Client: What chemical problem does this site pose?

Consultant: The target, calmodulin-like isoform X1 from Argopecten irradians, presents helices rich in methionine, leucine and phenylalanine, bordered by charged and polar groups. A binder has to cover the oily surface while accommodating its rim. Every structure and binding outcome here is computed, and none is measured.

Client: The target sequence is: MAQKNEDFSKERQDLYEMFQMFDEDNSGEISSDEFLIVMRAMNMNPTKKEIESMMPKGKTVLNFDEFCELVTKRKETVDESENLIQAFKTFDKDGNGYLSRDELYELLGPDTDEAMKVFDQDGDGQIDYKEFVAILNG

The starting design, a 91-residue minibinder, is: SPSPSLQIIQFIFQILYPILKAKAEKLSKKKKREAYKTFAELRGEYVSKGKPYDTLEEAVRLFLKYVNALASSDEEEVERYKRQLRRLARR

Predicted complex (target, then binder):
């Protein structure tokens, strides 16, 4: 009960901070174009058509409560886990369940050290898919 | 299901996002918005408009330099890296 209430309040506060960043005139509303930008800023990939179908009929702006409902509905109806697993498998050329620092370096160059600090929880110079998914979900 | 190159692009953004969040915690509200807006624009270029992978490594490196310049309040560097990101977007 208390843990669930705390998690809900924190999630809503995080959403409010994102909403406020893009409500520059403090009108309490964001446009559908701003909504697309906010979703992308939260690392989501809705298409413009998906945004249009998500908007309530006849509305061109969203208040914060409407924004929260749409983000929550998107998360419930779109499962990103398979895309994360497929992305990991694309980089795991040997199929051994691990990514090495060298494999990431081919892709990220100098930024690899920051990525390893975030993702290599065991400090062994490799990232398994469990570490990858855990960090992205945590 | 996304194509292999789109999967790679999305993988890069999945790595980049936690790094951005960590750096943004120390930014003022205005600078935080600029960092997240620029991140959103970068995602739009590669995921929605289909910009090819070829420039993504350079874009990620410029973006991180841009966020670091925001954190240090170095306005010349902020404008320099923002300009380079815009130039890269047009290629």
């Amino acid at each position: 009960m208390a843990q669930k209430n705390e998690d809900f309040s924190k999630e809503r506060q995080d959403l409010y901070e994102m909403f406020q960043m893009f409500d520059e005139d403090n009108s309490g509303e964001i446009s559908s174009d701003e909504f697309l930008i906010v979703m992308r800023a939260m690392n989501m990939n809705p298409t413009k058509k998906e945004i249009e179908s998500m908007m309530p009929k006849g509305k061109t702006v969203l208040n914060f409560d409407e924004f929260c409902e749409l983000v929550t509905k998107r998360k419930e109806t779109v499962d990103e886990s398979e895309n994360l697993i497929q992305a990991f498998k694309t980089f795991d050329k040997d199929g051994n369940g691990y990514l090495s620092r060298d494999e990431l370096y081919e892709l990220l160059g100098p930024d690899t050290d920051e990525a390893m600090k975030v993702f290599d929880q065991d400090g062994d110079g490799q990232i398994d898919y469990k570490e990858f998914v855990a960090i992205l979900n945590g | 299901s996304p194509s292999p190159s789109l999967q790679i692009i999305q993988f890069i953004f999945q790595i980049l996002y936690p790094i951005l969040k960590a750096k943004a915690e120390k930014l003022s509200k205005k600078k935080k918005r600029e960092a997240y807006k620029t991140f959103a624009e970068l995602r739009g270029e590669y995921v929605s408009k289909g910009k090819p992978y070829d420039t993504l490594e350079e874009a990620v490196r410029l973006f991180l330099k841009y966020v670091n310049a925001l954190a240090s309040s170095d306005e010349e560097e902020v404008e320099r890296y923002k300009r380079q990101l815009r130039r890269l977007a047009r290629r």

Each round edits the parent sequence, the best binder so far. What does Y36I do?

Consultant: Tyr36, on the binder's second helix, lies against target Met18, Met21 and Ala41. Predicted binding is reduced. Isoleucine keeps both methionines but trades Ala41 for Phe22, so a broad ring probably covers this patch better.

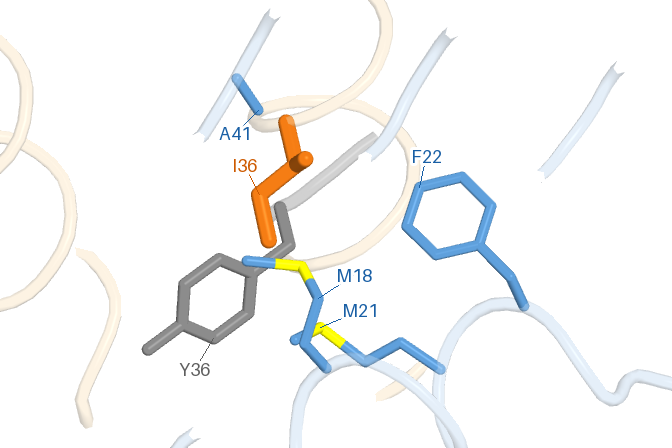
Y36I beside target Met18, Met21, Phe22 and Ala41, with the old side chain gray, the new one orange and target residues blue. Here and below, any dashes link polar atoms that lie close in one sampled model; the discussion ignores those that don't recur across predictions.

Client: What about Q10H+I15A, on the first helix?

Consultant: Binder Gln10 has no lasting contact, while Ile15 nestles among target Leu104, Leu108, Phe119 and Phe132. The pair is far inferior by the score. Histidine just grazes target Asn45, and alanine hardly reaches the cluster. An emptied hydrophobic pocket is the likely cost, though neither edit is tested alone.

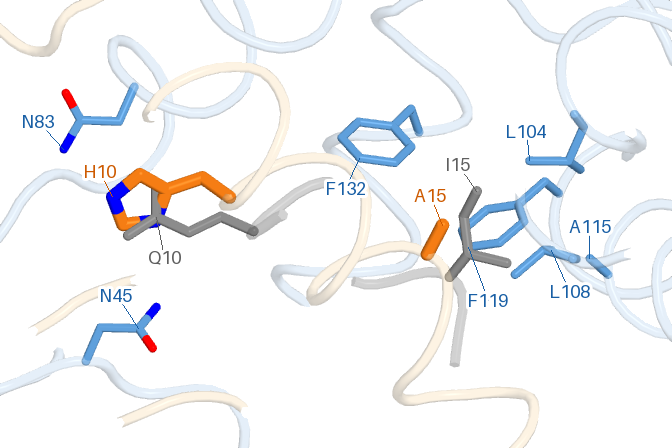
Q10H+I15A with target Asn45, Leu104, Leu108, Phe119 and Phe132.

Client: And Y36Q+R61H?

Consultant: Binder Tyr36 covers the methionine patch, and Arg61, on the third helix, brushes target Leu108 and Gly109. Predicted binding drops sharply. Histidine hydrogen-bonds to the backbone of target Leu107, but glutamine scarcely meets the patch. A polar amide plausibly suits methionines poorly, although the histidine may contribute.

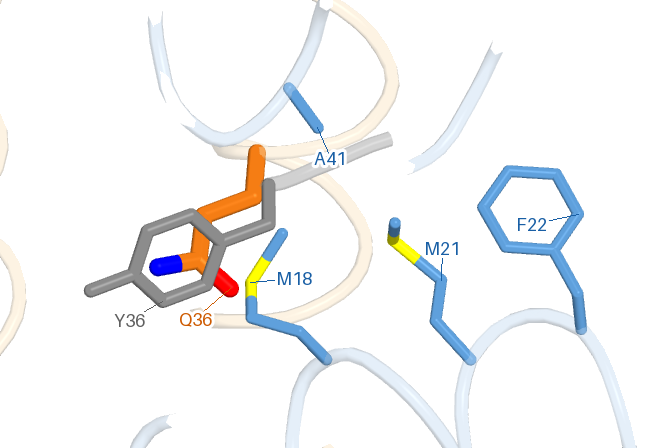
Y36Q with target Met18, Met21, Phe22 and Ala41.

Client: How does Q10L fare?

Consultant: Binder Gln10 holds no regular contact with the target. The edit is superior by the score and enters the parent sequence. Leucine finds no lasting partner either, so contacts do not explain the gain. Its preference for helices might help.

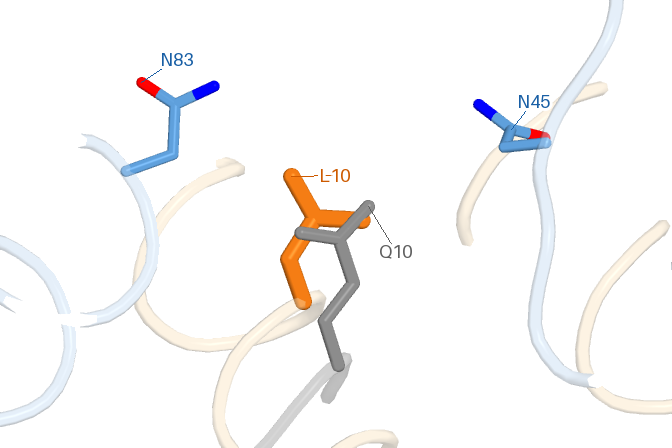
Q10L with target Asn45 and Asn83.

Client: What happens with K23R?

Consultant: Lys23, on the binder's first helix, forms salt bridges with target Asp111 and Glu114. Predicted binding is essentially unchanged, so lysine stays. Arginine makes the same bridges, suggesting that either positive group serves this acidic edge.

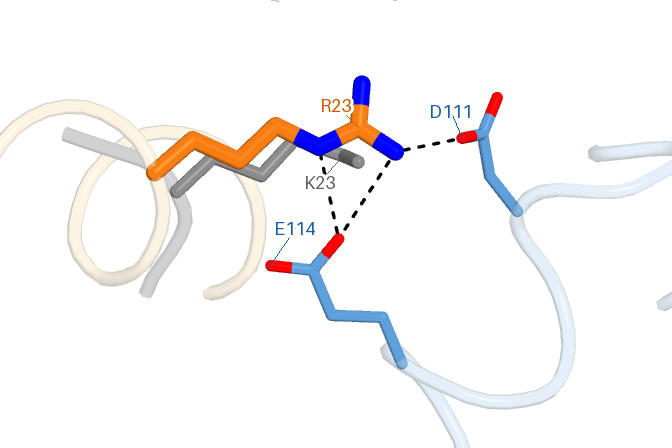
K23R with target Asp111 and Glu114.

Client: And I8K+G44A?

Consultant: Binder Ile8 rests on target Thr90, and Gly44, on the second helix, skims target Arg40. The result is level with the parent sequence, and neither edit is kept. Lysine adds target Phe91 and alanine settles against Arg40, but binder Arg43 loses its hydrogen bonds to the target backbone. Gains and losses may cancel.

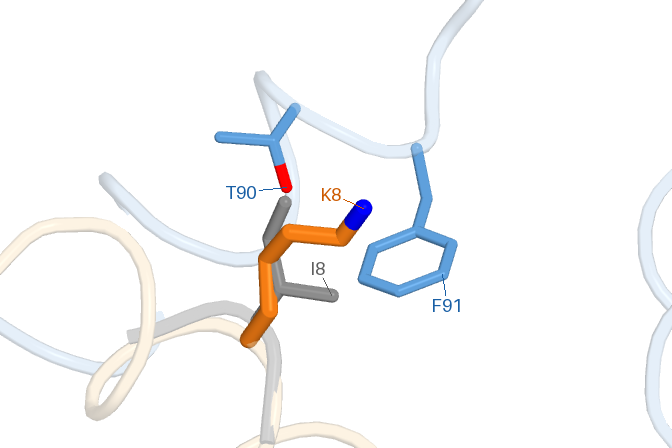
I8K with target Thr90 and Phe91.

Client: What does F11Y do?

Consultant: Phe11, on the binder's first helix, sits among target Ala87, Phe88, Phe91, Leu99 and Phe132. This edit is inferior by the score. Tyrosine loses Leu99, and its hydroxyl is probably costly to bury in such a nonpolar pocket.

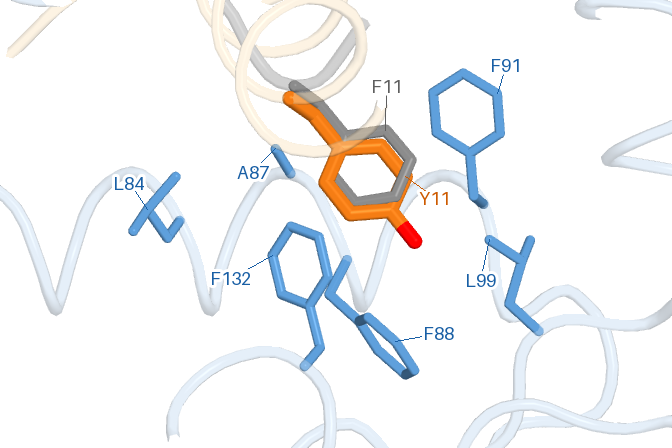
F11Y with target Ala87, Phe88, Phe91, Leu99 and Phe132.

Client: How about Y17D?

Consultant: Tyr17, on the same helix, leans on target Met42 and Asn43. Predicted binding is greatly reduced. Aspartate retains only Asn43. It likely fails to cover the methionine and puts a charge beside nonpolar surface.

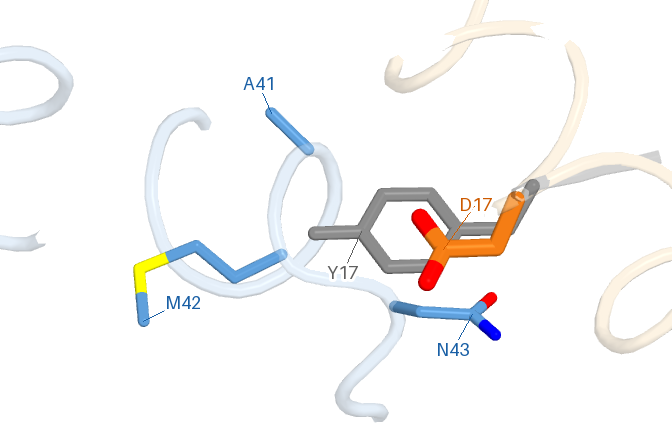
Y17D with target Ala41, Met42 and Asn43.

Client: What comes of I8K+Y36F+R43N?

Consultant: Binder Ile8 touches target Thr90, and Tyr36 the methionine patch. Arg43, on the binder's second helix, lies along target Arg40 and hydrogen-bonds to target Asn43 and Met44. Predicted binding is improved, and all three join the parent sequence.

Lysine shifts to target Phe91, and phenylalanine keeps Met18 and Met21. The new asparagine hydrogen-bonds to the target's Arg40 backbone, Asn43 and Asn45. A neutral amide may suit that spot better than a second positive charge, but the credit cannot be divided.

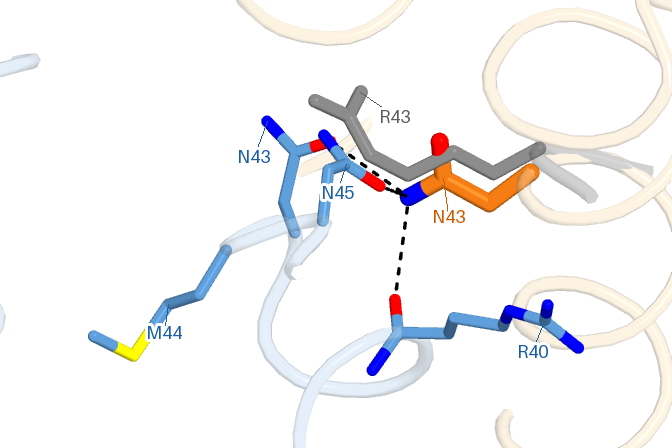
R43N with target Arg40, Asn43, Met44 and Asn45.

Client: And F11Y+Y17A+R61I?

Consultant: Binder Phe11 fills the aromatic pocket, Tyr17 covers target Met42 and Asn43, and Arg61 hydrogen-bonds to the backbone of target Glu106. The set is inferior by the score. Tyrosine moves out toward target Gln86, Ala87 and Thr90, alanine loses Met42, and isoleucine cannot make the side-chain hydrogen bond. Any could matter, though F11Y is already unfavorable alone.

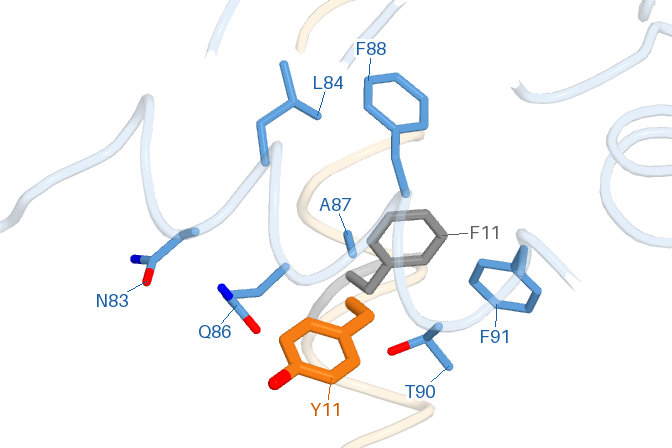
F11Y with target Gln86, Ala87, Phe88, Thr90 and Phe91.

Client: What about K8R+E57L+L64Q?

Consultant: Binder Lys8 touches target Phe91. On the third helix, Glu57 grazes target Glu106 and Leu107, and Leu64 meets target Leu108 and Asp111. Predicted binding holds steady, so the parent sequence stands. Arginine hydrogen-bonds to target Thr90, leucine contacts Leu107, and glutamine bonds to Asp111 and the Leu108 backbone. Binder Ile15 and Ile19 lose leucine contacts, perhaps offsetting those gains.

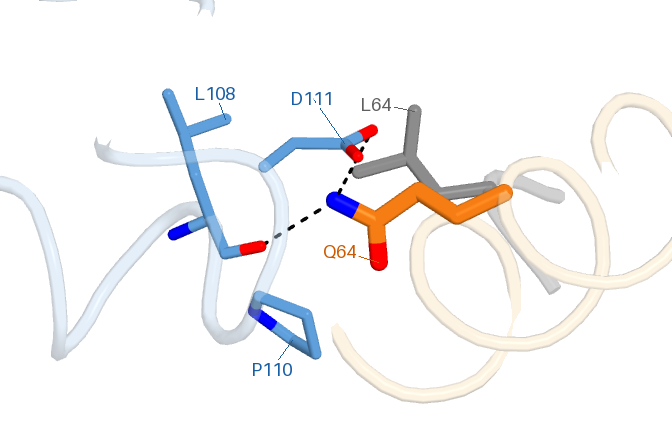
L64Q with target Leu108, Pro110 and Asp111.

Client: How does Y17M+I19V+Y53I compare?

Consultant: Binder Tyr17 meets target Met42 and Asn43. Ile19, on the first helix, touches target Leu108, Ala115 and Phe119, while Tyr53, on the third, skims target Phe91. The score is about the same, and nothing is kept. Methionine preserves both contacts, valine holds only Ala115, and isoleucine has no regular partner. A long nonpolar chain can apparently stand in at position 17.

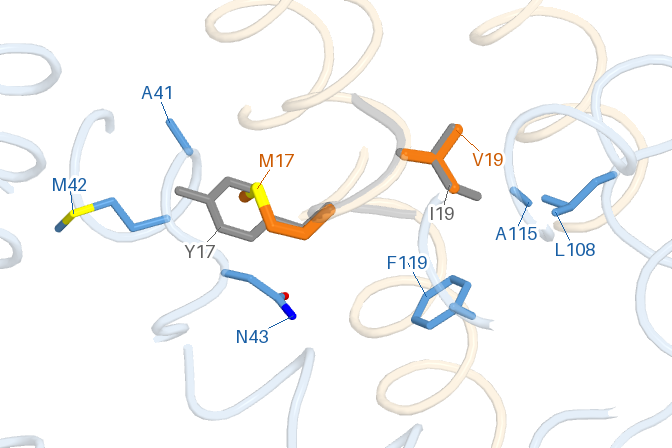
Y17M+I19V with target Met42, Asn43, Leu108, Ala115 and Phe119.

Client: And Q14G+I19L?

Consultant: Gln14, on the binder's first helix, contacts target Leu84 and Leu136, and Ile19 touches target Leu108, Ala115 and Phe119. The pair is superior by the score and becomes part of the parent sequence. Glycine makes only glancing contacts, while leucine exchanges Phe119 for target Glu114. Removing an amide from oily surroundings or reshaping the branched chain might ease the fit, but neither effect is isolated.

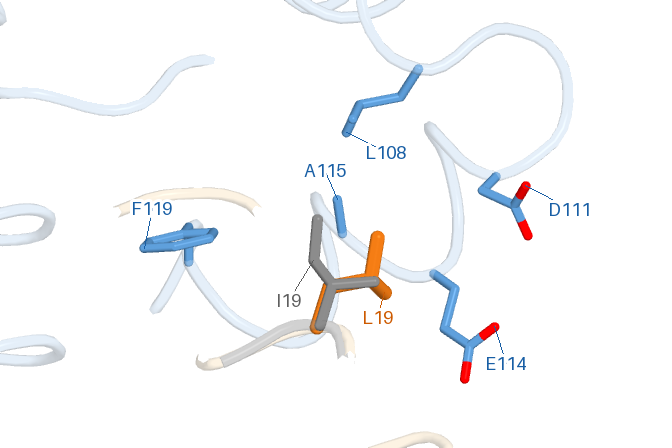
I19L with target Leu108, Glu114, Ala115 and Phe119.

Client: What does F13N+I15M+L64K do?

Consultant: Binder Phe13 brushes target Asn43, Ile15 sits against target Leu104 and Leu108, and Leu64 meets Leu108 and Asp111. Predicted binding falls steeply. Asparagine still only brushes its partner, and lysine gains salt bridges to target Asp111 and Glu114. Methionine swaps the leucines for target Phe119 and Phe132, while binder Phe11 and Ile12 lose hydrophobic contacts. Disturbed central packing may outweigh the new bridges.

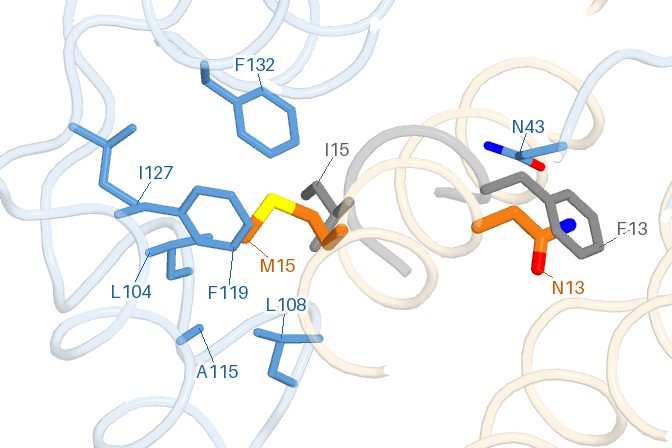
F13N+I15M with target Asn43, Leu104, Leu108, Phe119 and Phe132.

Client: What about Y17F+F39M?

Consultant: Binder Tyr17 rests on target Met42 and Asn43, and Phe39, on the second helix, on target Ala41 and Asn43. Together they are inferior by the score. The new phenylalanine turns to target Met18, Ala41 and Met42, and methionine keeps only Ala41. Both positions leave Asn43, a possible cause, although binder Leu10 and Phe13 now reach it.

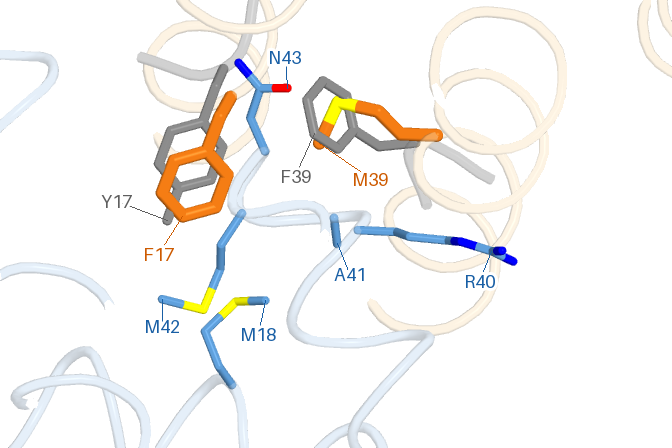
Y17F+F39M with target Met18, Ala41, Met42 and Asn43.

Client: And A40L?

Consultant: Ala40, on the binder's second helix, lies against target Arg40 and Ala41. Predicted binding is reduced by a wide margin. Leucine reaches target Phe22 and Ile37 but leaves Arg40, and binder Asn43 loses its bonds to target Arg40 and Asn45. The extra bulk probably wedges the helices apart.

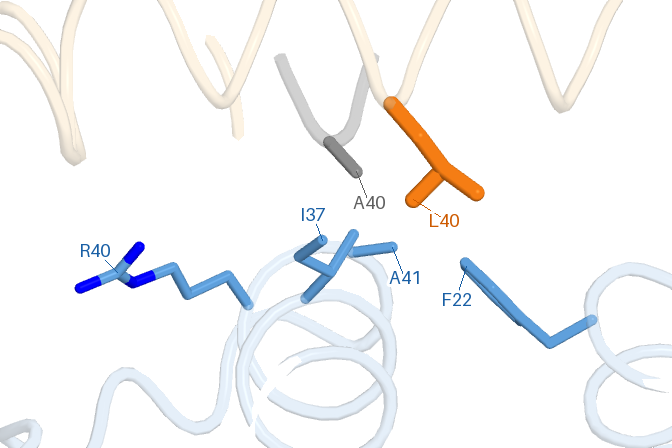
A40L with target Phe22, Ile37, Arg40 and Ala41.

Client: How does A40V+N43D+Y53N fare?

Consultant: Binder Ala40 sits at that same spot, binder Asn43 hydrogen-bonds to target Arg40, Asn43 and Asn45, and Tyr53 grazes target Phe91. This combination is far inferior by the score. Valine keeps alanine's partners, aspartate trades the hydrogen bonds for a salt bridge with target Arg40, and the asparagine at 53 finds no partner. Crowding, lost hydrogen bonds or both could be responsible.

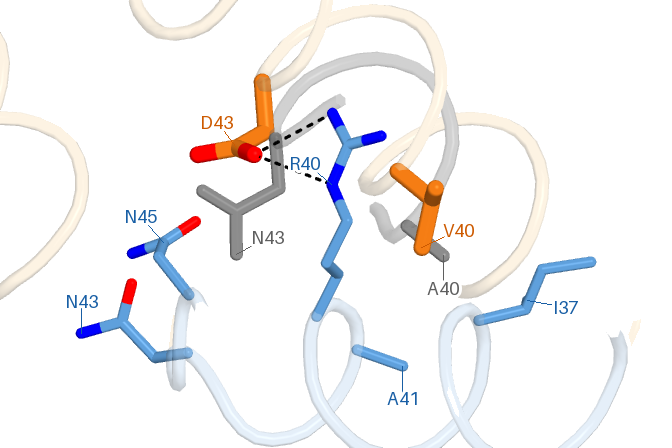
A40V+N43D with target Arg40, Ala41, Asn43 and Asn45.

Client: What about I12V+P18V+R33K?

Consultant: On the binder's first helix, Ile12 touches target Phe91 and Leu107, and Pro18 touches target Phe119, Ile135 and Leu136. Arg33, on the second, pairs with target Glu24 and bonds to the Met21 backbone. Predicted binding is practically unchanged, leaving the parent sequence in place. Binder Val12 loses Phe91, Val18 adds target Val118, and Lys33 keeps the salt bridge without the backbone bond. Preserving each position's chemical character seems sufficient.

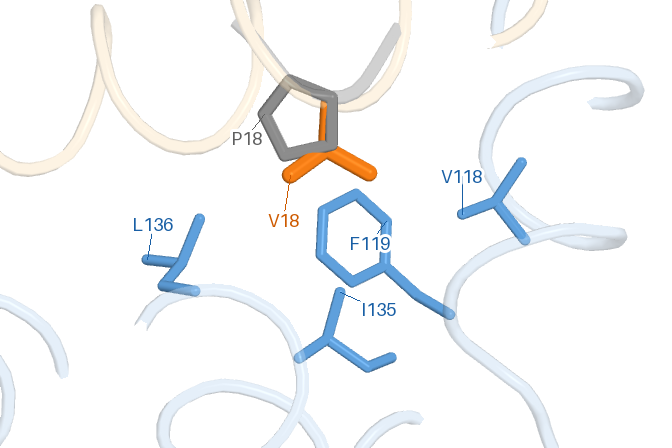
P18V with target Val118, Phe119, Ile135 and Leu136.

Client: And K37L+E76K?

Consultant: Lys37, on the binder's second helix, rests against target Phe22, while Glu76, on the fourth, has no regular target contact. The pair roughly ties by the score and is not kept. Leucine also meets Phe22, and the new lysine stays unengaged. Position 37 probably contributes through its hydrocarbon portion.

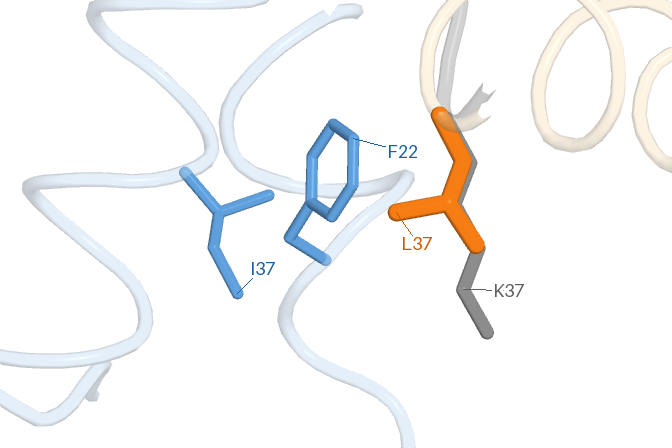
K37L with target Phe22 and Ile37.

Client: Which design is best overall?

Consultant: The one carrying I8K+Q10L+Q14G+I19L+Y36F+R43N. It is far superior to the start by the score, and its interface is predicted with confidence.

Its sequence is: SPSPSLQKILFIFGILYPLLKAKAEKLSKKKKREAFKTFAELNGEYVSKGKPYDTLEEAVRLFLKYVNALASSDEEEVERYKRQLRRLARR

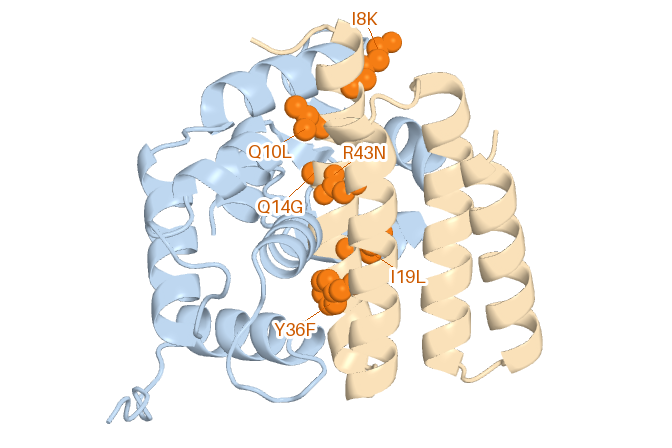
The whole final complex, with the target pale blue, the binder pale orange and side chains that differ from the start as orange spheres.

Client: What does this target want from a binder?

Consultant: The predictions favor a close hydrophobic fit along two helices. On the binder's first, they favor phenylalanine at 11 for the pocket around target Phe91 and Leu99, isoleucine at 15 against target Leu104 and Leu108, and tyrosine or possibly methionine at 17 over target Met42. On the second, they favor an aromatic ring at 36 for target Met18 and Met21, a small alanine at 40, and a neutral amide at 43 for the polar stretch from target Arg40 to Asn45. Lysine or arginine at binder 23 and 33 complements the acidic rim. Binder Leu10 helps for unclear reasons, while the support for Gly14, Leu19, Ile15 and Asn43 comes only from combined edits.

The predictions argue against a hydroxyl at 11, a short acidic chain at 17, losing the ring at 36 and adding bulk at 40. New salt bridges do not appear to make up for disturbed packing or lost hydrogen bonds.